Q: How does a small protein get a grip on a β-sheet domain whose polar groups are already well served by water? The target is an Ig-like domain of human neuroplastin, and the design is a 72-residue minibinder.

Target sequence: PRIVTSEEVIIRDSPVLPVTLQCNLTSSSHTLTYSYWTKNGVELSATRKNASNMEYRINKPRAEDSGEYHCVYHFVSAPKANATIEVK

Starting binder: SDDVIDFRFSNPLPANGRVEAIFEDENGNRIDVPHRIAYSADRRRATVRWPGDDRRISRAFVKSDRRARRLQ

A: It has to repay the loss of that water with hydrogen bonds and close-fitting side chains. Every structure and change in binding here is predicted, not measured. Each variant is made from the best design so far, called the reference, and compared with it. The first reference is the starting binder, which has no reliable placement on the target.

Q: Does the binder variant V4Q+S10K+R66N tend to improve or spoil binding?

A: It tends to spoil predicted binding. The edits put amides in the binder's strands 1 and 5 and a positive charge in a loop. Neither design docks convincingly, so contacts cannot explain the loss.

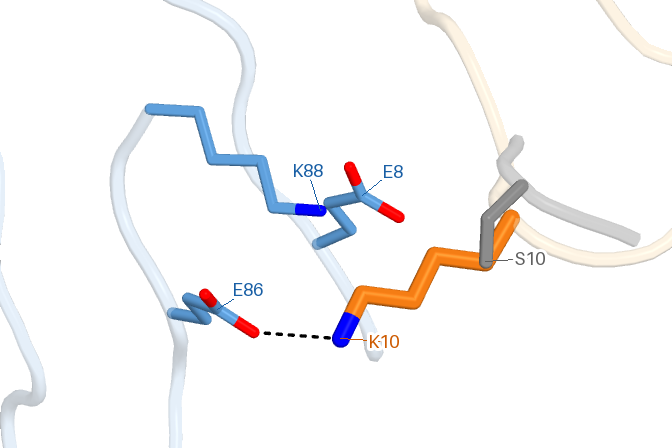
S10K near target E8, E86 and K88, with the old binder laid onto the new pose, the old side chain gray, the new one orange and target residues blue. These views use one predicted model apiece and draw its polar contacts as dashes; a bond that most other predictions lack is treated as absent in the text.

Q: If we make V4Q+F7M+R55S, do we lose affinity?

A: No, predicted affinity stays about level. Strand 1 gains an amide and loses a ring, and a loop loses a charge, but the placement remains uncertain. A tie leaves the reference unchanged.

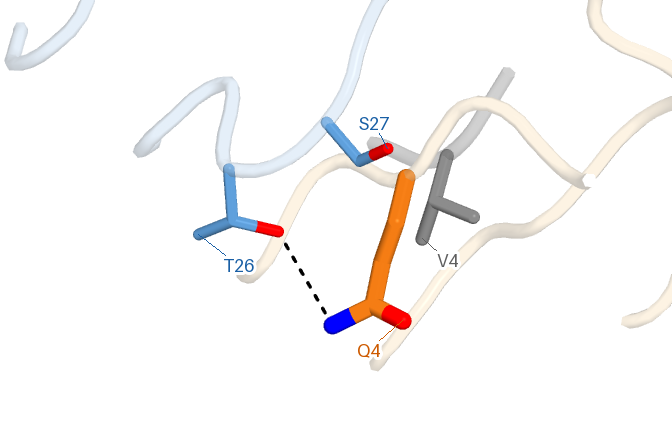
V4Q beside target T26 and S27.

Q: Report the expected outcome of D53R+A68K relative to the reference.

A: Binding is likely impaired. The edits reverse a loop charge and add a lysine to strand 5, making the binder more positive, but there is no dependable interface to interpret.

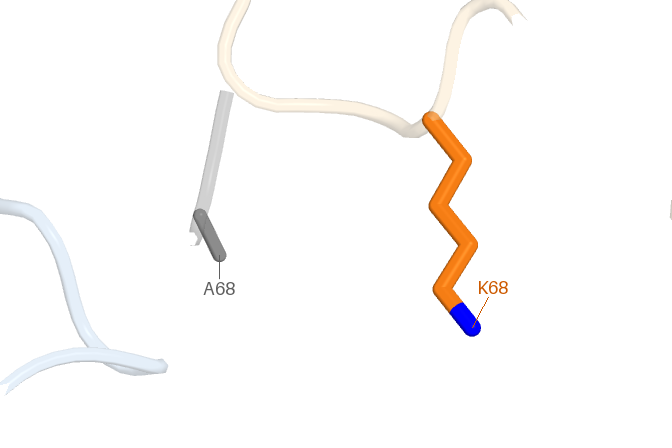
A68K, with the old binder overlaid on the new pose and no target residue close enough to draw.

Q: Assess whether R55G+V62L+R66E is likely to gain or lose affinity.

A: It is likely to lose affinity. A loop arginine becomes flexible glycine, while strand 5 takes a larger hydrophobic residue and a charge reversal. With the docking still unresolved, the cause is unclear.

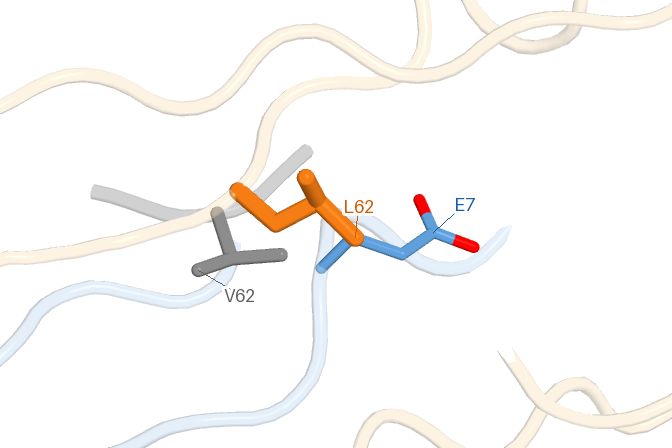
V62L near target E7, with the old binder overlaid on the new pose.

Q: How's binding affected by D2T+R59I?

A: Hardly at all, in the prediction. Uncharged β-branched residues replace charged ones in strands 1 and 5. Such residues generally suit strands, but no clear binding mode emerges, and the starting binder remains the reference.

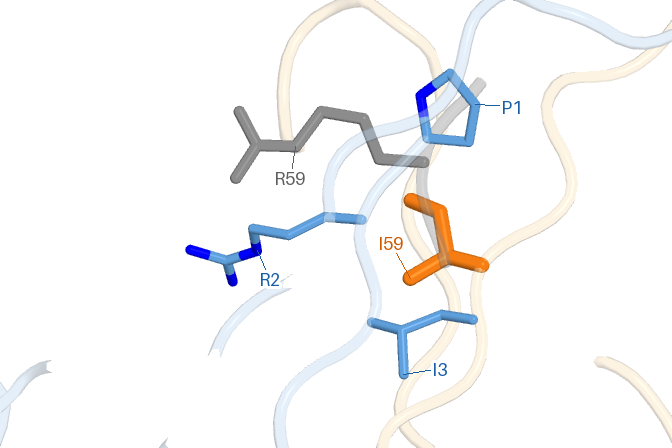
R59I near target P1, R2 and I3, with the old binder overlaid on the new pose.

Q: Does S64V+R66F tend to improve or spoil binding?

A: It improves predicted binding greatly, and the binder now has a defined position. In strand 5, V64 rests against target L21 and pairs its backbone with target Y69. Binder F66 nestles among target V19, I58, D65 and Y69, with a backbone hydrogen bond to target G67.

This largely nonpolar patch plausibly suits valine and phenylalanine better than serine and arginine, which are costly to take out of water. Neither edit can be credited alone, and both enter the reference.

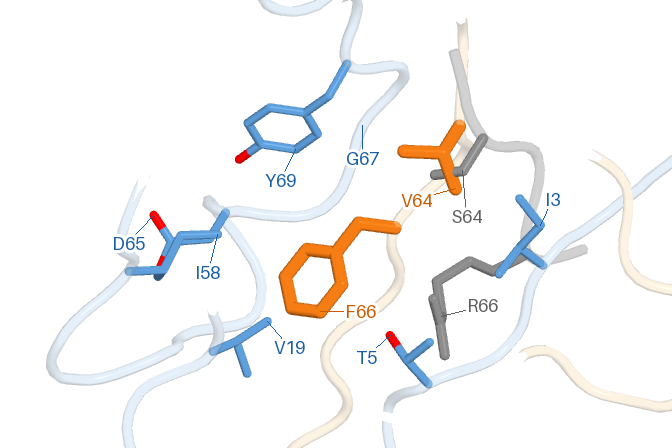
R66F and S64V with target residues including V19, I58, G67 and Y69, the old binder overlaid on the new pose.

Q: If we make F7Y+S10T+D65V, do we lose affinity?

A: No, we are predicted to gain it. In strand 1, Y7 keeps the old ring's contacts with target C23 and W37, and trades target L21 and C71 for Q22. Binder loop residue 10 leaves target T20 for a backbone hydrogen bond to target E7. Binder D65 only grazes target G67 and E68, whereas V65 lies against target T5 and pairs its backbone with target E7.

Valine may steady strand 5 and remove a charge from an acidic neighborhood, though contacts also appear elsewhere, with target E8, H74 and F75. All three edits carry forward.

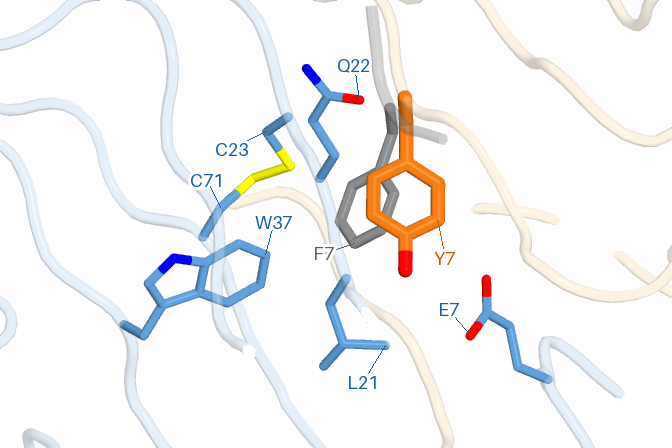
F7Y among target E7, L21, Q22, C23, W37 and C71.

Q: What is the expected outcome of I5N+V62I?

A: Binding is likely comparable to the reference, although the pose differs. Binder I5 touches target L25 and Y73, while N5 hydrogen-bonds to the backbone of target P79, K80 and A81. Binder residue 62 moves its pairing and packing from target C71 to F75. This tie therefore doesn't show that asparagine suits the original hydrophobic spot. The reference stays.

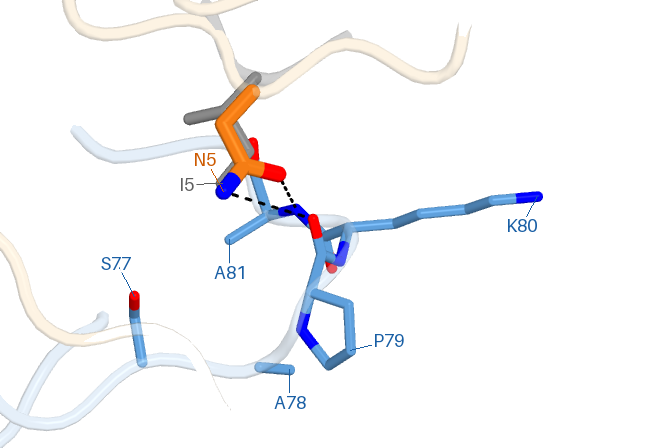
I5N near target S77 through A81, with the old binder overlaid on the new pose.

Q: Is I5T+F9M+V62Y likely to gain or lose affinity?

A: It is likely to lose a great deal, and the binder can no longer be placed reliably. In the reference, binder I5 meets target L25 and Y73, loop residue F9 meets target E7, and V62 meets target C71. Tyrosine may be too bulky or threonine too polar, but the three effects cannot be separated.

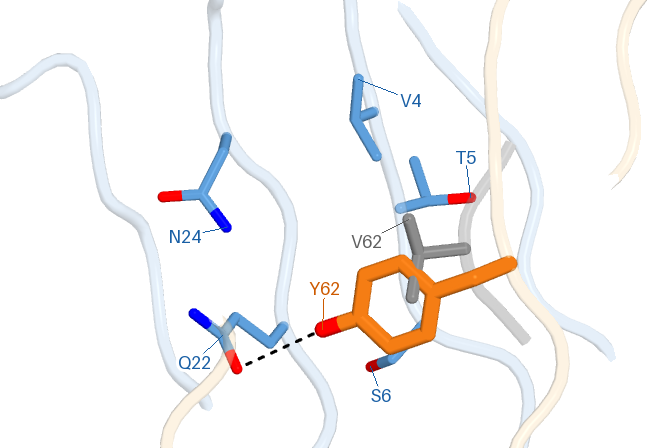
V62Y near target V4, T5, S6, Q22 and N24, with the old binder overlaid on the new pose.

Q: How's binding affected by D6N+Y7H+F61T?

A: It isn't, really, as modelled. Binder N6 retains the backbone pairing with target N24, which needs no particular charge. Binder H7 still contacts target C23 and W37, and hydrogen-bonds to the backbone of target Q22. In strand 5, T61 touches target H70 and V72 as phenylalanine does, suggesting that a ring is optional there. These edits are not kept.

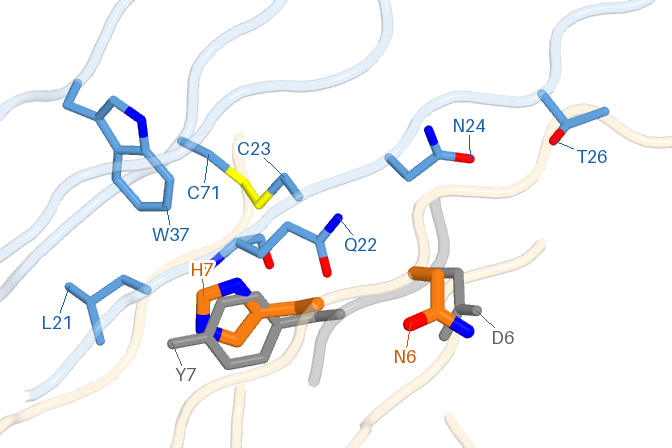
Y7H and D6N with target residues including Q22, C23, N24 and W37.

Q: Does Y7F+F61E tend to improve or spoil binding?

A: It seems to do neither in the prediction. Without the hydroxyl, binder F7 stays against target C23 and W37 and exchanges target Q22 for L21. Binder E61 keeps the contacts with target H70 and V72 and adds a hydrogen bond to that histidine, perhaps only repaying the cost of shedding water. The reference is unchanged.

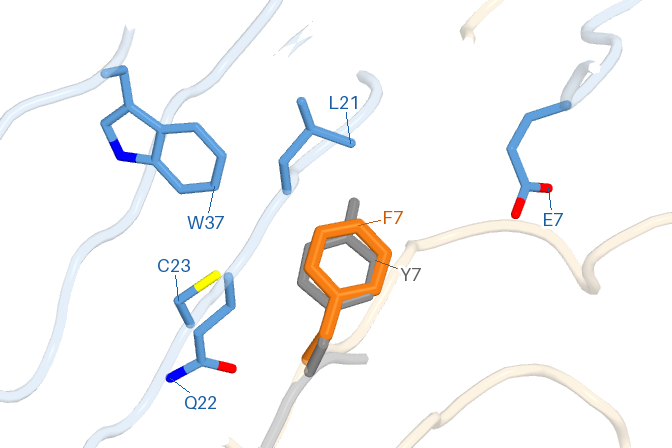
Y7F beside target E7, L21, Q22, C23 and W37.

Q: If we make Y7F+T10N, do we lose affinity?

A: No, affinity is expected to hold. Binder F7 again meets target L21, C23 and W37. The pose shifts, and binder N10 gives up the bond to target E7, instead bonding to the backbone of target P18 and T20 and touching target V19 and T20. The added contacts bring no clear advantage, so neither edit is adopted.

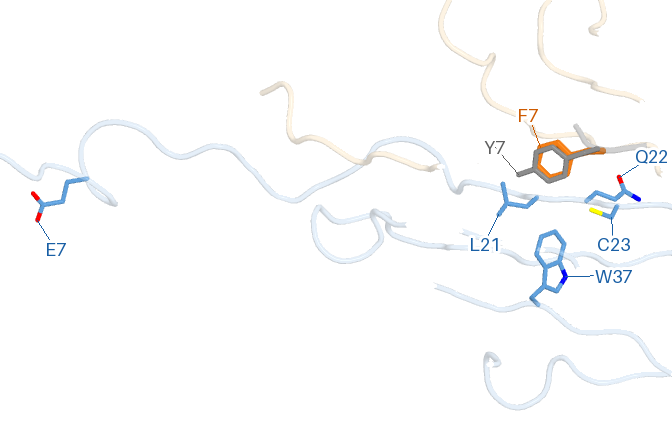
Y7F with target L21, Q22, C23 and W37 nearby.

Q: Report the expected outcome of R8S+G52Y+R56V.

A: Binding is likely impaired. In strand 1, S8 keeps the backbone pairing with target Q22 but loses arginine's packing against it. In a binder loop, Y52 makes real contact with target S29 and H30, which glycine only brushes, and V56 loses a faint contact with target S77. Lost packing at binder position 8 could be responsible, but so could replacing a flexible glycine.

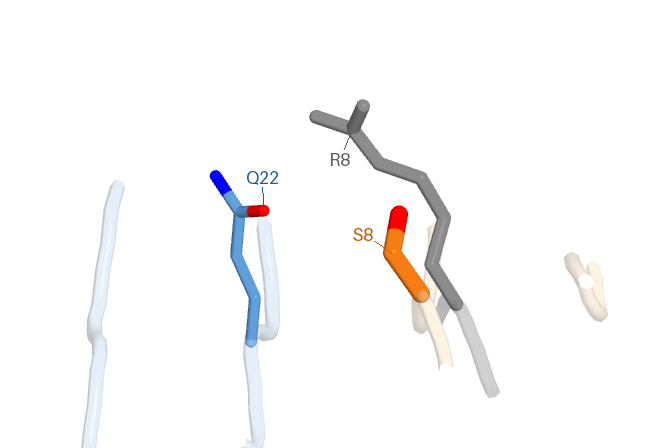
R8S beside target Q22.

Q: Assess whether F9Y+V65Y is likely to gain or lose affinity.

A: Likely neither; predicted affinity holds. Binder Y65 reaches beyond target T5 to I3, V4, G67 and E68, while binder Y9 loosens its hold on target E7. Some contacts with target H74 and F75 also disappear. Gains and losses may cancel, and the reference stands.

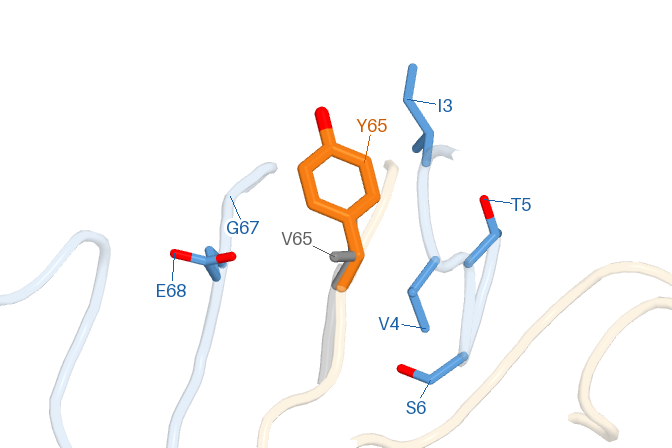
V65Y among target I3, V4, T5, S6, G67 and E68.

Q: How's binding affected by R8Y+K63R?

A: Positively, according to the prediction. Binder Y8 keeps the pairing and packing with target Q22. In strand 5, R63 keeps lysine's salt bridge to target E68 and its contact with target H70. Elsewhere, binder V4 and D6 gain contacts with target T26, and binder W50 leaves target F75.

The edited residues have the same partners as before, so contacts explain little, though a flat ring or a broad guanidinium group might fit more closely. Both edits join the reference.

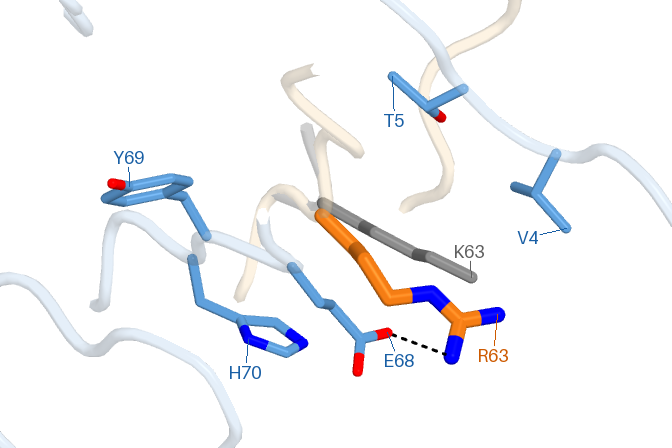
K63R near target V4, T5, E68, Y69 and H70.

Q: Does Y7F+F61E+V65T tend to improve or spoil binding?

A: It tends to spoil predicted binding slightly. Binder F7 adds target L21 to its contacts, and binder E61 again hydrogen-bonds to target H70. Binder T65 replaces valine's packing against target T5 with a hydrogen bond. Since Y7F+F61E is neutral on the previous reference, suspicion falls on the more polar threonine, but the changed background leaves doubt.

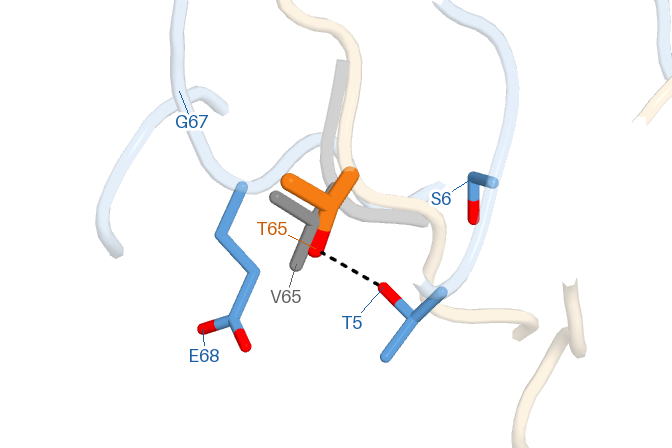
V65T beside target T5, S6, G67 and E68.

Q: If we make P14R+R55T+F66V, do we lose affinity?

A: Yes, predicted affinity falls sharply. Binder V66 keeps target V9, G67 and Y69 and picks up L21, but loses the ring's contacts with target E7, V19, I58 and D65. In the binder's loops, R14 forms a salt bridge with target E8 where proline only skims target S6. Binder T55 moves from target A78 to P79 and removes a positive charge near target K80. Those electrostatic changes look helpful, so an underfilled pocket around binder residue 66 is the likeliest cause, although that edit is not isolated.

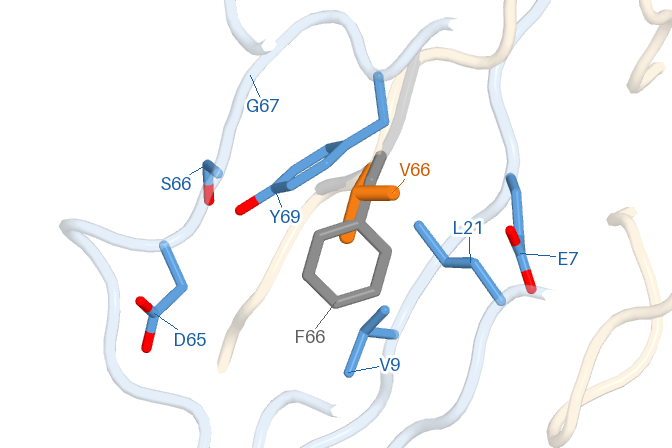
F66V among target E7, V9, L21, D65, S66, G67 and Y69.

Q: Which design is best overall?

A: The one carrying F7Y+R8Y+S10T+K63R+S64V+D65V+R66F. It is predicted to bind far better than the start, through a confidently modelled interface.

Final binder: SDDVIDYYFTNPLPANGRVEAIFEDENGNRIDVPHRIAYSADRRRATVRWPGDDRRISRAFVRVVFRARRLQ

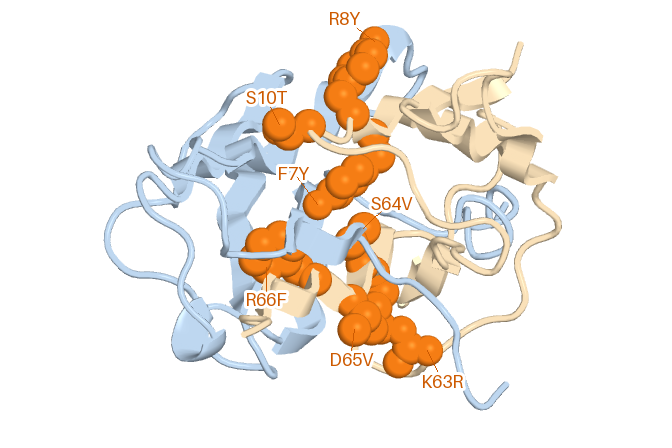
The final complex, with the target pale blue, the binder pale orange and side chains that differ from the start as orange spheres.

Q: What does this target want from a binder?

A: The predictions favor backbone pairing supported by hydrophobic packing. Binder strand 1 runs along target Q22 to S27, while strand 5 pairs along target G67 to F75 and also S6 to I11.

On the binder, the strongest case is for a large hydrophobic ring at 66 together with valine at 64. Aliphatic residues at 5 and 62 add packing, as does a ring at 7, where tyrosine, phenylalanine and histidine all appear acceptable. Tyrosine at 8 and arginine at 63, the latter facing target E68, are favored as a pair. Position 65 seems to prefer a side chain that packs, such as valine or tyrosine, while 10 and 61 tolerate different polar residues.

The predictions argue against a small or polar residue at binder position 66 and, less firmly, against serine at 8 or a bulky ring at 62. Each caution is inferred from edits made in combination.